Q: The target is an RNA-binding protein from Bacteroidota: MKPQTTKLPPRVVIFPKDVENITGRRGRTARKLLQKIRDALGKSKNDFITVKEFCLFTGIDEELVKDFLHL

The starting nanobody, numbered sequentially along its chain, is: QWQLVESGGGLVQAGGSLRLSCTASGFTVSKYLMGWYRQTAGNEREWVAFIFGNGAILYADSVKGRFTISRDNAKNTVYLQMNSLKPEDTAVYYCAAIEIIFTGRFHWGQGTPVTVSS

Modelled complex:
């Protein structure tokens, strides 16, 4: 039995573990990638990165990323 | 060496328009994240608009609907069309090329000043 997607809010932010799962990169590299996106957007080191921002900066398909985040 | 040269800045009345140009050498603009930033005295540079290698575009909320980023690959040039200008848009505008994945390095132009008078 898999959860109903309409009852759970979709995740709108990306964390370093998500980057590891999506890209296969190790944790340090995953954190550095997110920090580079923050730097480009003028965000602080603790600001969230959204799914949209991650997909735009990395070129990864948003639908593919969303599939990983709901797992 | 990567070089970026901005042009097109100047003095304009509120409500007016300017088009900024950024011509690149040493790399192909369509292969990289290109963007416009701006800076007022005493403040950090803030992003204005990005155009990504795949053609996707992102705008800062403060400029949506007024500014348009575009590129001309034959001229290796990125543009910022600025319409409905406000005094708050007064800044030095910088073109940037950003290598997110490989180096994380920002490559900056020299800046072109824009003054919007009341």
């Amino acid at each position: 039995m898999k959860p109903q997607t309409t009852k759970l809010p979709p995740r709108v932010v990306i964390f370093p573990k998500d980057v590891e799962n999506i890209t296969g990169r190790r944790g340090r590299t995953a954190r550095k990638l997110l920090q580079k996106i923050r730097d480009a957007l003028g965000k602080s080191k603790n600001d969230f990165i959204t799914v949209k921002e991650f997909c735009l900066f990395t070129g990864i398909d948003e639908e593919l990323v969303k599939d990983f985040l709901h797992l | 060496q990567w070089q970026l040269v901005e042009s097109g800045g100047g003095l304009v009345q509120a409500g007016g328009s300017l088009r900024l140009s950024c011509t690149a050498s040493g790399f192909t603009v369509s292969k990289y994240l290109m963007g416009w930033y701006r800076q007022t005295a005493g403040n950090e540079r803030e992003w204005v608009a990005f155009i990504f290698g795949n053609g996707a575009i992102l705008y800062a909320d403060s400029v949506k609907g007024r500014f348009t980023i575009s590129r001309d690959n034959a001229k290796n040039t990125v543009y910022l069309q600025m319409n409905s200008l406000k005094p708050e848009d007064t800044a030095v505008y910088y073109c940037a090329a950003i290598e997110i994945i490989f180096t994380g390095r920002f490559h900056w132009g020299q800046g072109t000043p824009v003054t919007v008078s009341s």

A: All structures and binding outcomes here are computed, not measured.

Q: Does Thr103Asp/Phe106Ile, in the binder's CDR3, compromise recognition of the target?

A: No, predicted recognition is about the same. Neither this candidate nor the start docks convincingly, so there are no contacts to compare. The start remains the reference, the best design so far.

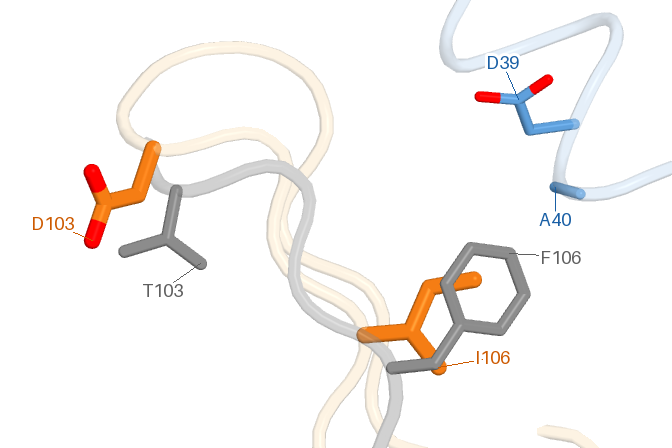
Thr103Asp/Phe106Ile is shown with old side chains gray, new ones orange, and target Asp39 and Ala40 blue. Dashes in these pictures mark polar contacts in a single prediction; the text goes by what most predictions agree on, which may be fewer bonds.

Q: How does Ile98Phe/Ile101Leu, also in CDR3, fare against the reference?

A: It is predicted to fare better and becomes the reference. A defined pose appears, with Leu101 making a backbone hydrogen bond to target Arg25 and resting against target Leu33 and Thr58. Phe98 has no consistent contact, but either mutation could be responsible.

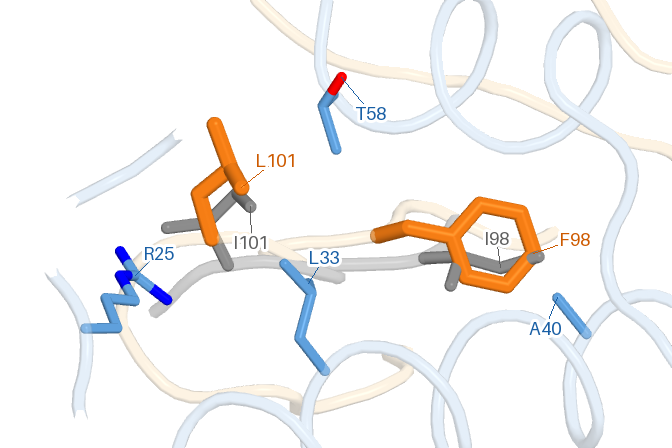
Ile98Phe/Ile101Leu is shown with target Arg25, Leu33, Ala40 and Thr58.

Q: How does Phe106Leu alter recognition?

A: Predicted recognition worsens. The ring lies against target Lys36 and Ala40, and with leucine the pose becomes uncertain, suggesting that this helical patch needs a broad side chain.

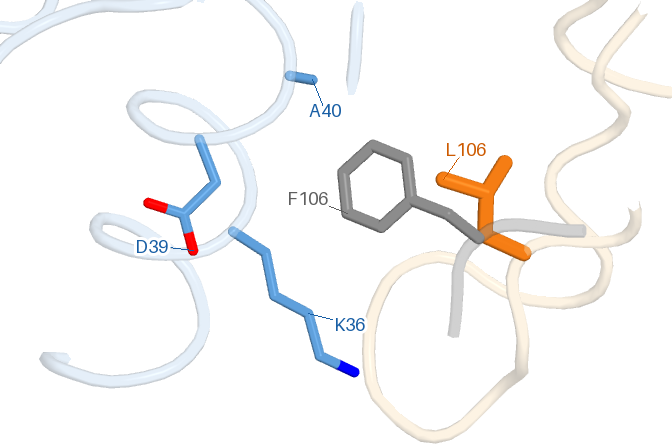
Phe106Leu is shown with target Lys36, Asp39 and Ala40.

Q: Does Phe50Leu, in CDR2, compromise recognition?

A: Yes, predicted recognition suffers. Phe50 touches target Ala40 and Phe57, whereas the leucine candidate finds no reliable placement. In this setting, the ring seems to steady the interface.

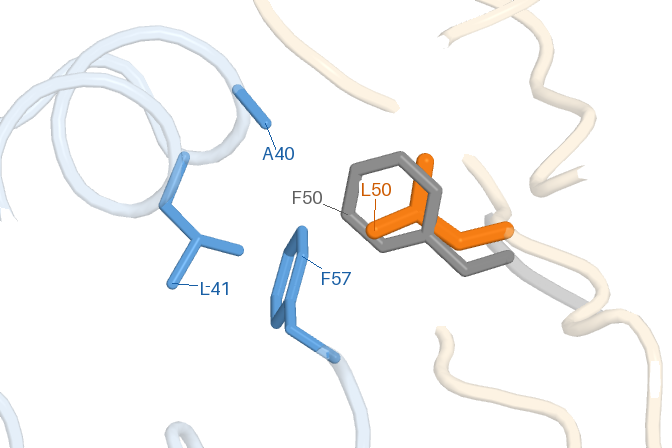
Phe50Leu is shown with target Ala40, Leu41 and Phe57.

Q: How does Ala56Glu, in CDR2, fare?

A: It fares better in the predictions and is carried forward. Alanine only grazes target Leu56, while glutamate packs against it, probably through its longer reach. Binder Ile100 loses contact with target Lys36.

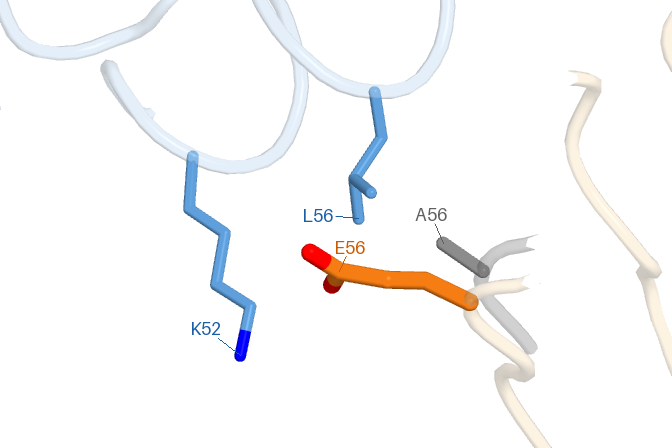
Ala56Glu is shown with target Lys52 and Leu56.

Q: How does Leu33His/Phe50Leu alter recognition?

A: Predicted recognition improves, making this the reference. In CDR1, His33 keeps the packing against target Phe57 and adds a hydrogen bond to its backbone. Leu50 retains target Phe57 but gives up Ala40 and Leu41. Elsewhere, binder Phe98 and Ile100 gain packing, while Trp47 and Gly104 lose hydrogen bonds. Since Phe50Leu alone ranks worse, its effect apparently depends on its surroundings.

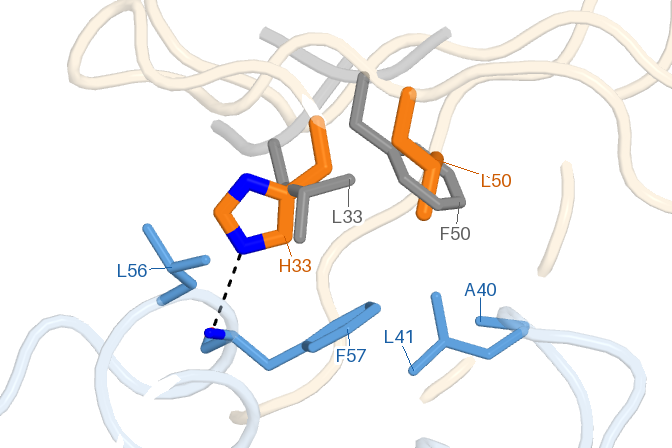
Leu33His/Phe50Leu is shown with target Ala40, Leu41, Leu56 and Phe57.

Q: Does Leu58Ile/Ile100Thr/Leu101Lys, spanning CDR2 and CDR3, compromise recognition?

A: Yes, modelled recognition is compromised. Ile100 lies against target Leu33, Lys36, Ile37 and Phe57, while threonine merely brushes Phe57. Lys101 loses target Arg25 and Thr58, and Ile58 loosens from target Leu56. Lost hydrophobic packing is a plausible cause, despite new contacts by binder Phe102.

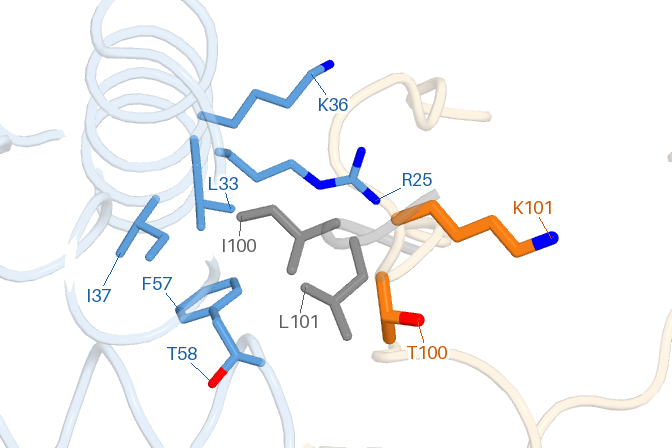
Ile100Thr/Leu101Lys is shown with target Arg25, Leu33, Lys36, Ile37, Phe57 and Thr58.

Q: How does the reversal Leu50Phe fare?

A: It is predicted to fare worse. The ring regains target Ala40 and Leu41, but binder Ile100 lets go of target Lys36, Ile37 and Phe57. With His33 present, the larger residue may disturb how CDR3 sits.

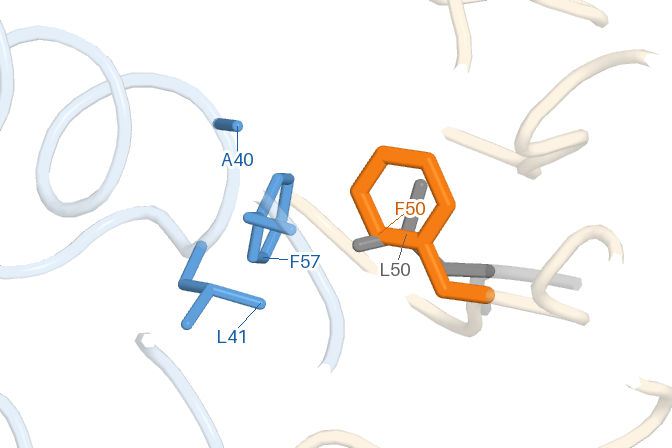
Leu50Phe is shown with target Ala40, Leu41 and Phe57.

Q: What does Gly53Met/Phe106Leu do to recognition?

A: Predicted recognition worsens. Position 53, in CDR2, makes no lasting contact either way, while Leu106 loses the ring's contact with target Ala40. That echoes Phe106Leu alone, though methionine may contribute.

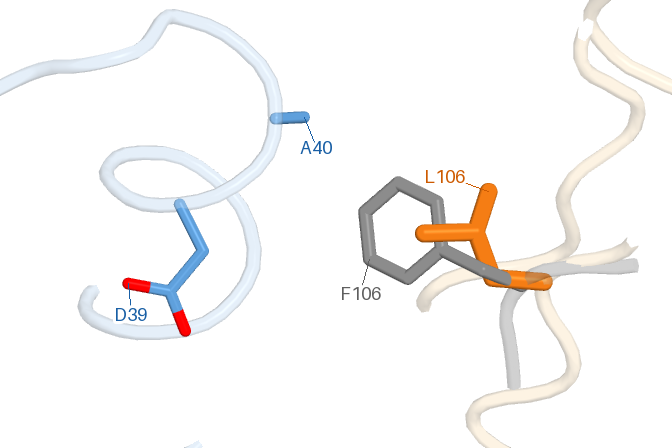
Phe106Leu is shown with target Asp39 and Ala40.

Q: Does Gly104Leu, in CDR3, compromise recognition?

A: No, predicted recognition is essentially unaffected, and the reference stands. Glycine skims target Lys36, whereas leucine packs against it and Phe57. However, binder Phe98 and Ile100 lose contacts, so gains and losses may cancel.

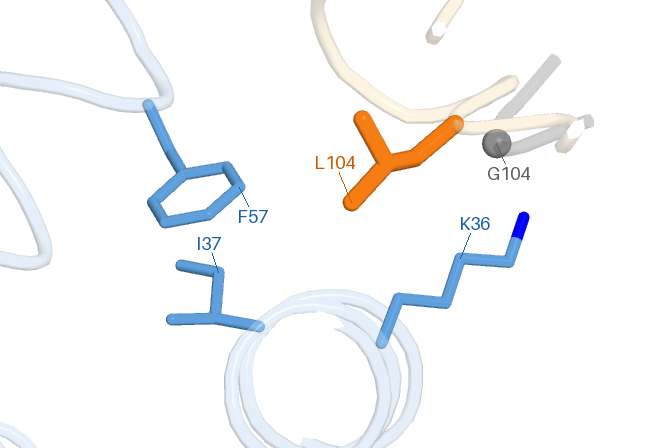
Gly104Leu is shown with target Lys36, Ile37 and Phe57.

Q: How does His33Val compare with the reference?

A: It fares about equally in the predictions and is not kept. Valine still touches target Phe57 but loses the hydrogen bond. Perhaps in compensation, binder Trp47 bonds to the backbone of target Leu41, and binder Glu56 forms a salt bridge with target Lys52.

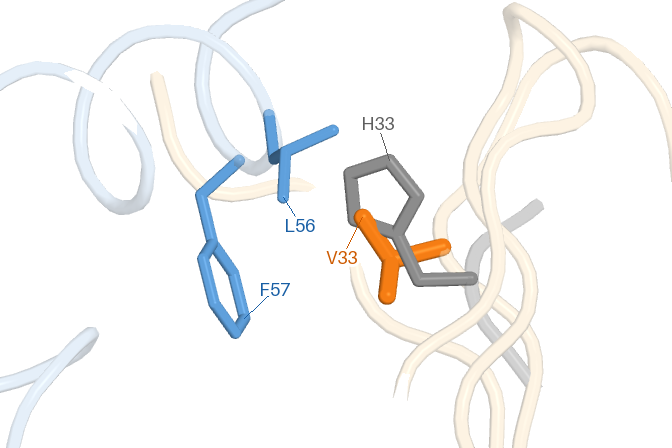
His33Val is shown with target Leu56 and Phe57.

Q: How does His33Ala alter recognition?

A: Modelled recognition improves, and this becomes the reference. Alanine also keeps the packing against target Phe57 without the hydrogen bond, and the same Trp47 and Glu56 interactions appear. Binder Leu101 additionally reaches target Ile60, though some packing is lost elsewhere. A smaller residue may let its neighbours settle, but the contacts do not fully explain its edge over valine.

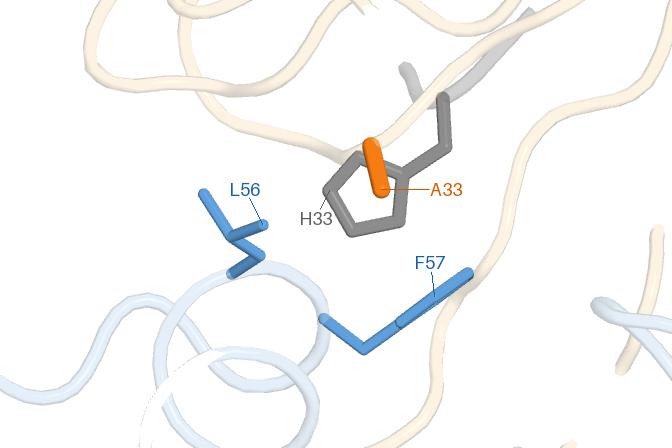
His33Ala is shown with target Leu56 and Phe57.

Q: Does Leu50Phe/Ile100Leu/Gly104Leu compromise recognition?

A: No, predicted recognition improves, and all three mutations are carried forward. Phe50 packs against target Leu41 and Phe57, which leucine only grazes. Leu100 keeps target Phe57 and trades Leu33 and Ile37 for Lys36, while binder Leu104 covers target Lys32, Leu33 and Lys36. The binder's small Ala33 may leave room for the ring, but no single mutation can be credited.

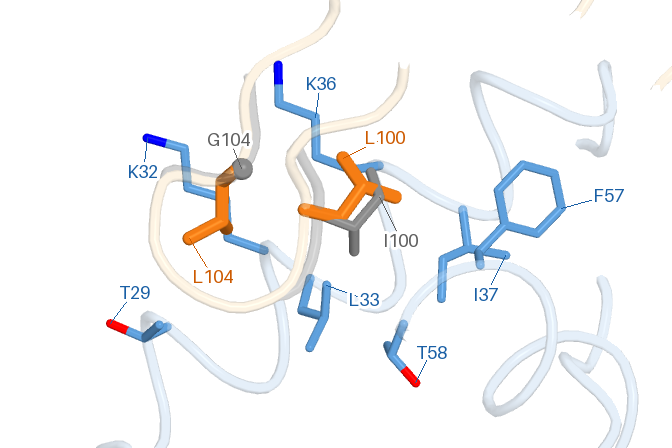
Ile100Leu/Gly104Leu is shown with target residues including Lys32, Leu33, Lys36, Ile37 and Phe57.

Q: How does Ala33Ile/Phe98Trp/Leu101Glu fare?

A: It is predicted to fare far worse. Glu101 loses the backbone bond to target Arg25 and the contact with Ile60. Binder Trp98 exchanges target Ala40 for Lys36, and binder Ile33 still meets target Phe57. Added bulk and a charge at a hydrophobic contact could both be costly.

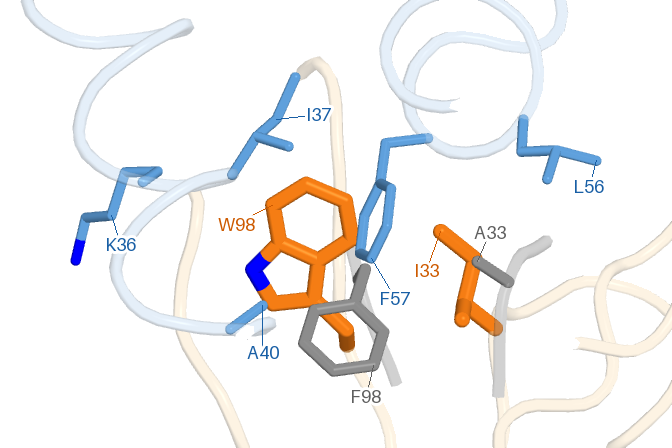
Ala33Ile/Phe98Trp is shown with target Lys36, Ile37, Ala40, Leu56 and Phe57.

Q: How does Leu100Trp/Phe106Tyr alter recognition?

A: Predicted recognition worsens greatly. Tyr106 keeps the ring's packing and adds hydrogen bonds to the backbone of target Lys36 and Ala40. Trp100, however, leaves target Lys36 and Phe57 for Thr58 and Gly59. Tryptophan may be too large for leucine's place, though its effect is not isolated.

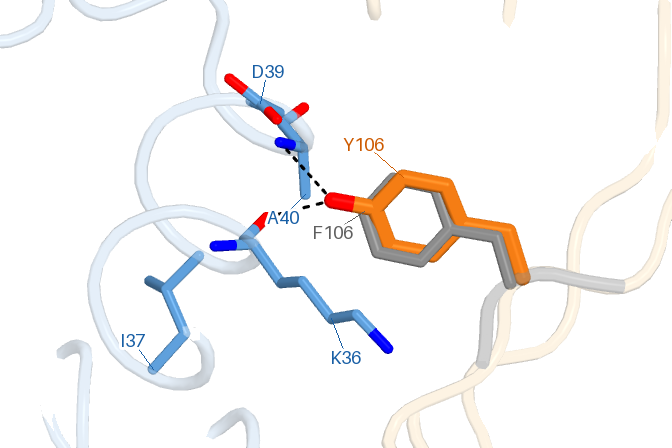
Phe106Tyr is shown with target Lys36, Ile37, Asp39 and Ala40.

Q: Does Phe52Tyr/Phe98Tyr compromise recognition?

A: Yes, severely, in the predictions. Tyr52, in CDR2, still meets target Leu56 and Phe57, and Tyr98 still meets target Ala40 and Phe57, so the contacts do not explain the drop. One possibility is the cost of burying hydroxyls without partners.

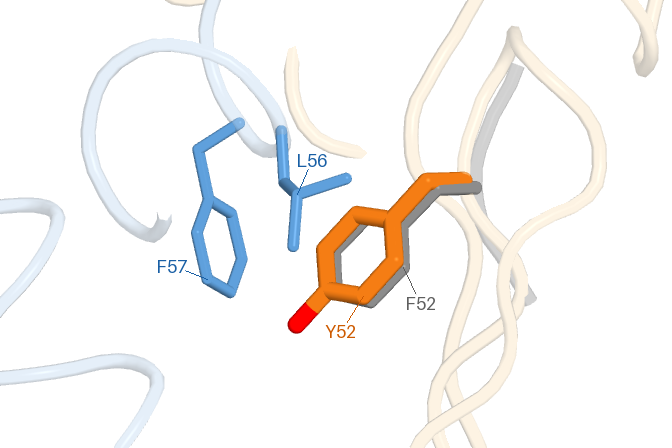
Phe52Tyr is shown with target Leu56 and Phe57.

Q: How does Phe50Pro/Phe98Arg/Leu104Tyr fare?

A: It is predicted to fare far worse, with no dependable pose. The reference's Phe50 and Phe98 both touch target Phe57, and its Leu104 lies along the helix bearing target Lys36. Proline may distort the backbone, arginine may bury a charge, and tyrosine may crowd that helix.

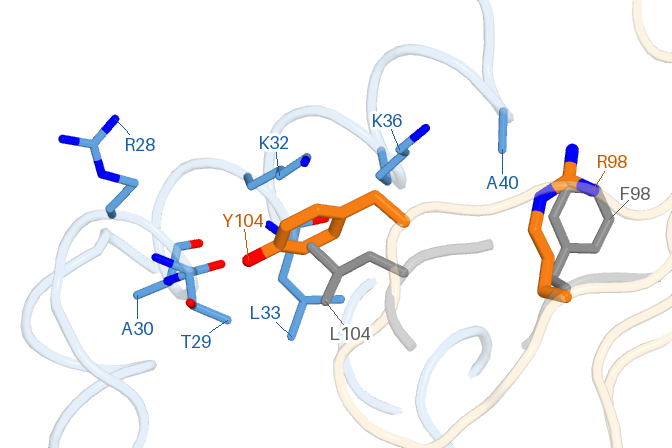
Phe98Arg/Leu104Tyr is laid onto the reference's pose, with target residues including Lys32, Leu33, Lys36 and Ala40.

Q: How does Glu56Gly/Phe98Leu alter recognition?

A: Modelled recognition worsens, and the pose shifts. Gly56 loses the salt bridge to target Lys52 and scarcely reaches target Leu56, while Leu98 keeps target Phe57 but loses Ala40. Either loss could matter.

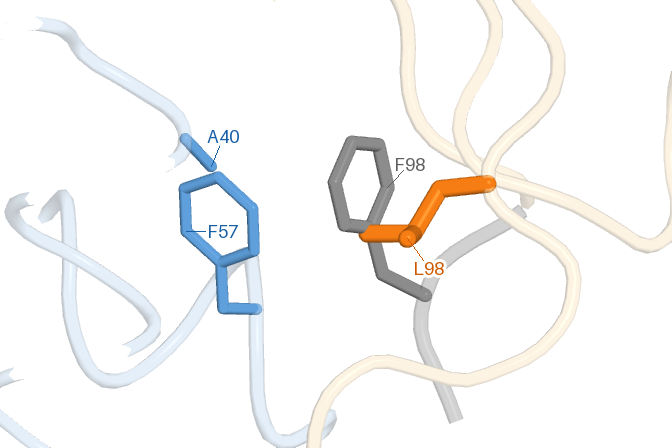
Phe98Leu is shown with target Ala40 and Phe57.

Q: Which candidate ranks best overall?

A: The one produced by Leu50Phe/Ile100Leu/Gly104Leu, which has a confidently modelled interface and is predicted to be far better than the start. Its net mutations are Leu33Ala/Ala56Glu/Ile98Phe/Ile100Leu/Ile101Leu/Gly104Leu, and its sequence is: QWQLVESGGGLVQAGGSLRLSCTASGFTVSKYAMGWYRQTAGNEREWVAFIFGNGEILYADSVKGRFTISRDNAKNTVYLQMNSLKPEDTAVYYCAAFELLFTLRFHWGQGTPVTVSS

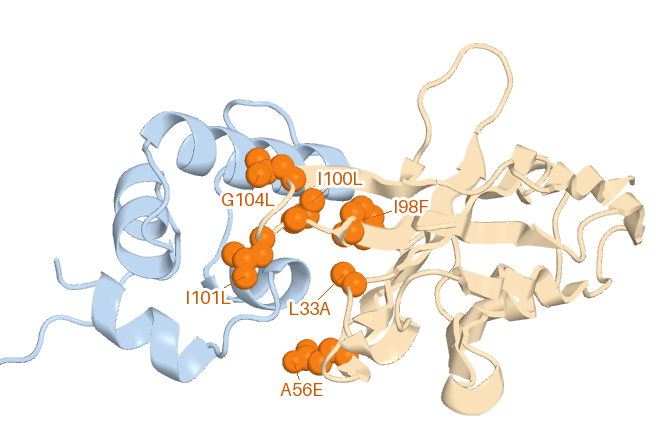
The final complex shows the target in pale blue and the binder in pale orange, with side chains that differ from the start as orange spheres.

Q: What does this target want from a binder?

A: The predictions favor hydrophobic packing around target Phe57 and nearby Ala40, Leu41 and Leu56, supplied by binder Phe50, Phe52, Phe98 and Leu100 alongside a small Ala33. Positions 33 and 50 appear best chosen together. Along the helix bearing target Lys36, they favor phenylalanine at binder position 106 and, in combination with Phe50 and Leu100, leucine at 104.

Polar contacts complete the modelled interface. Binder Glu56 pairs with target Lys52, the backbone of binder Leu101 bonds to target Arg25, and framework Tyr37 and Trp47 bond to the backbones of target Ala40 and Leu41, respectively.

The predictions disfavor leucine at 106. On the less direct evidence of combined mutations, they also disfavor charges at 98 or 101, threonine or tryptophan at 100, and tyrosines at 52 and 98 together.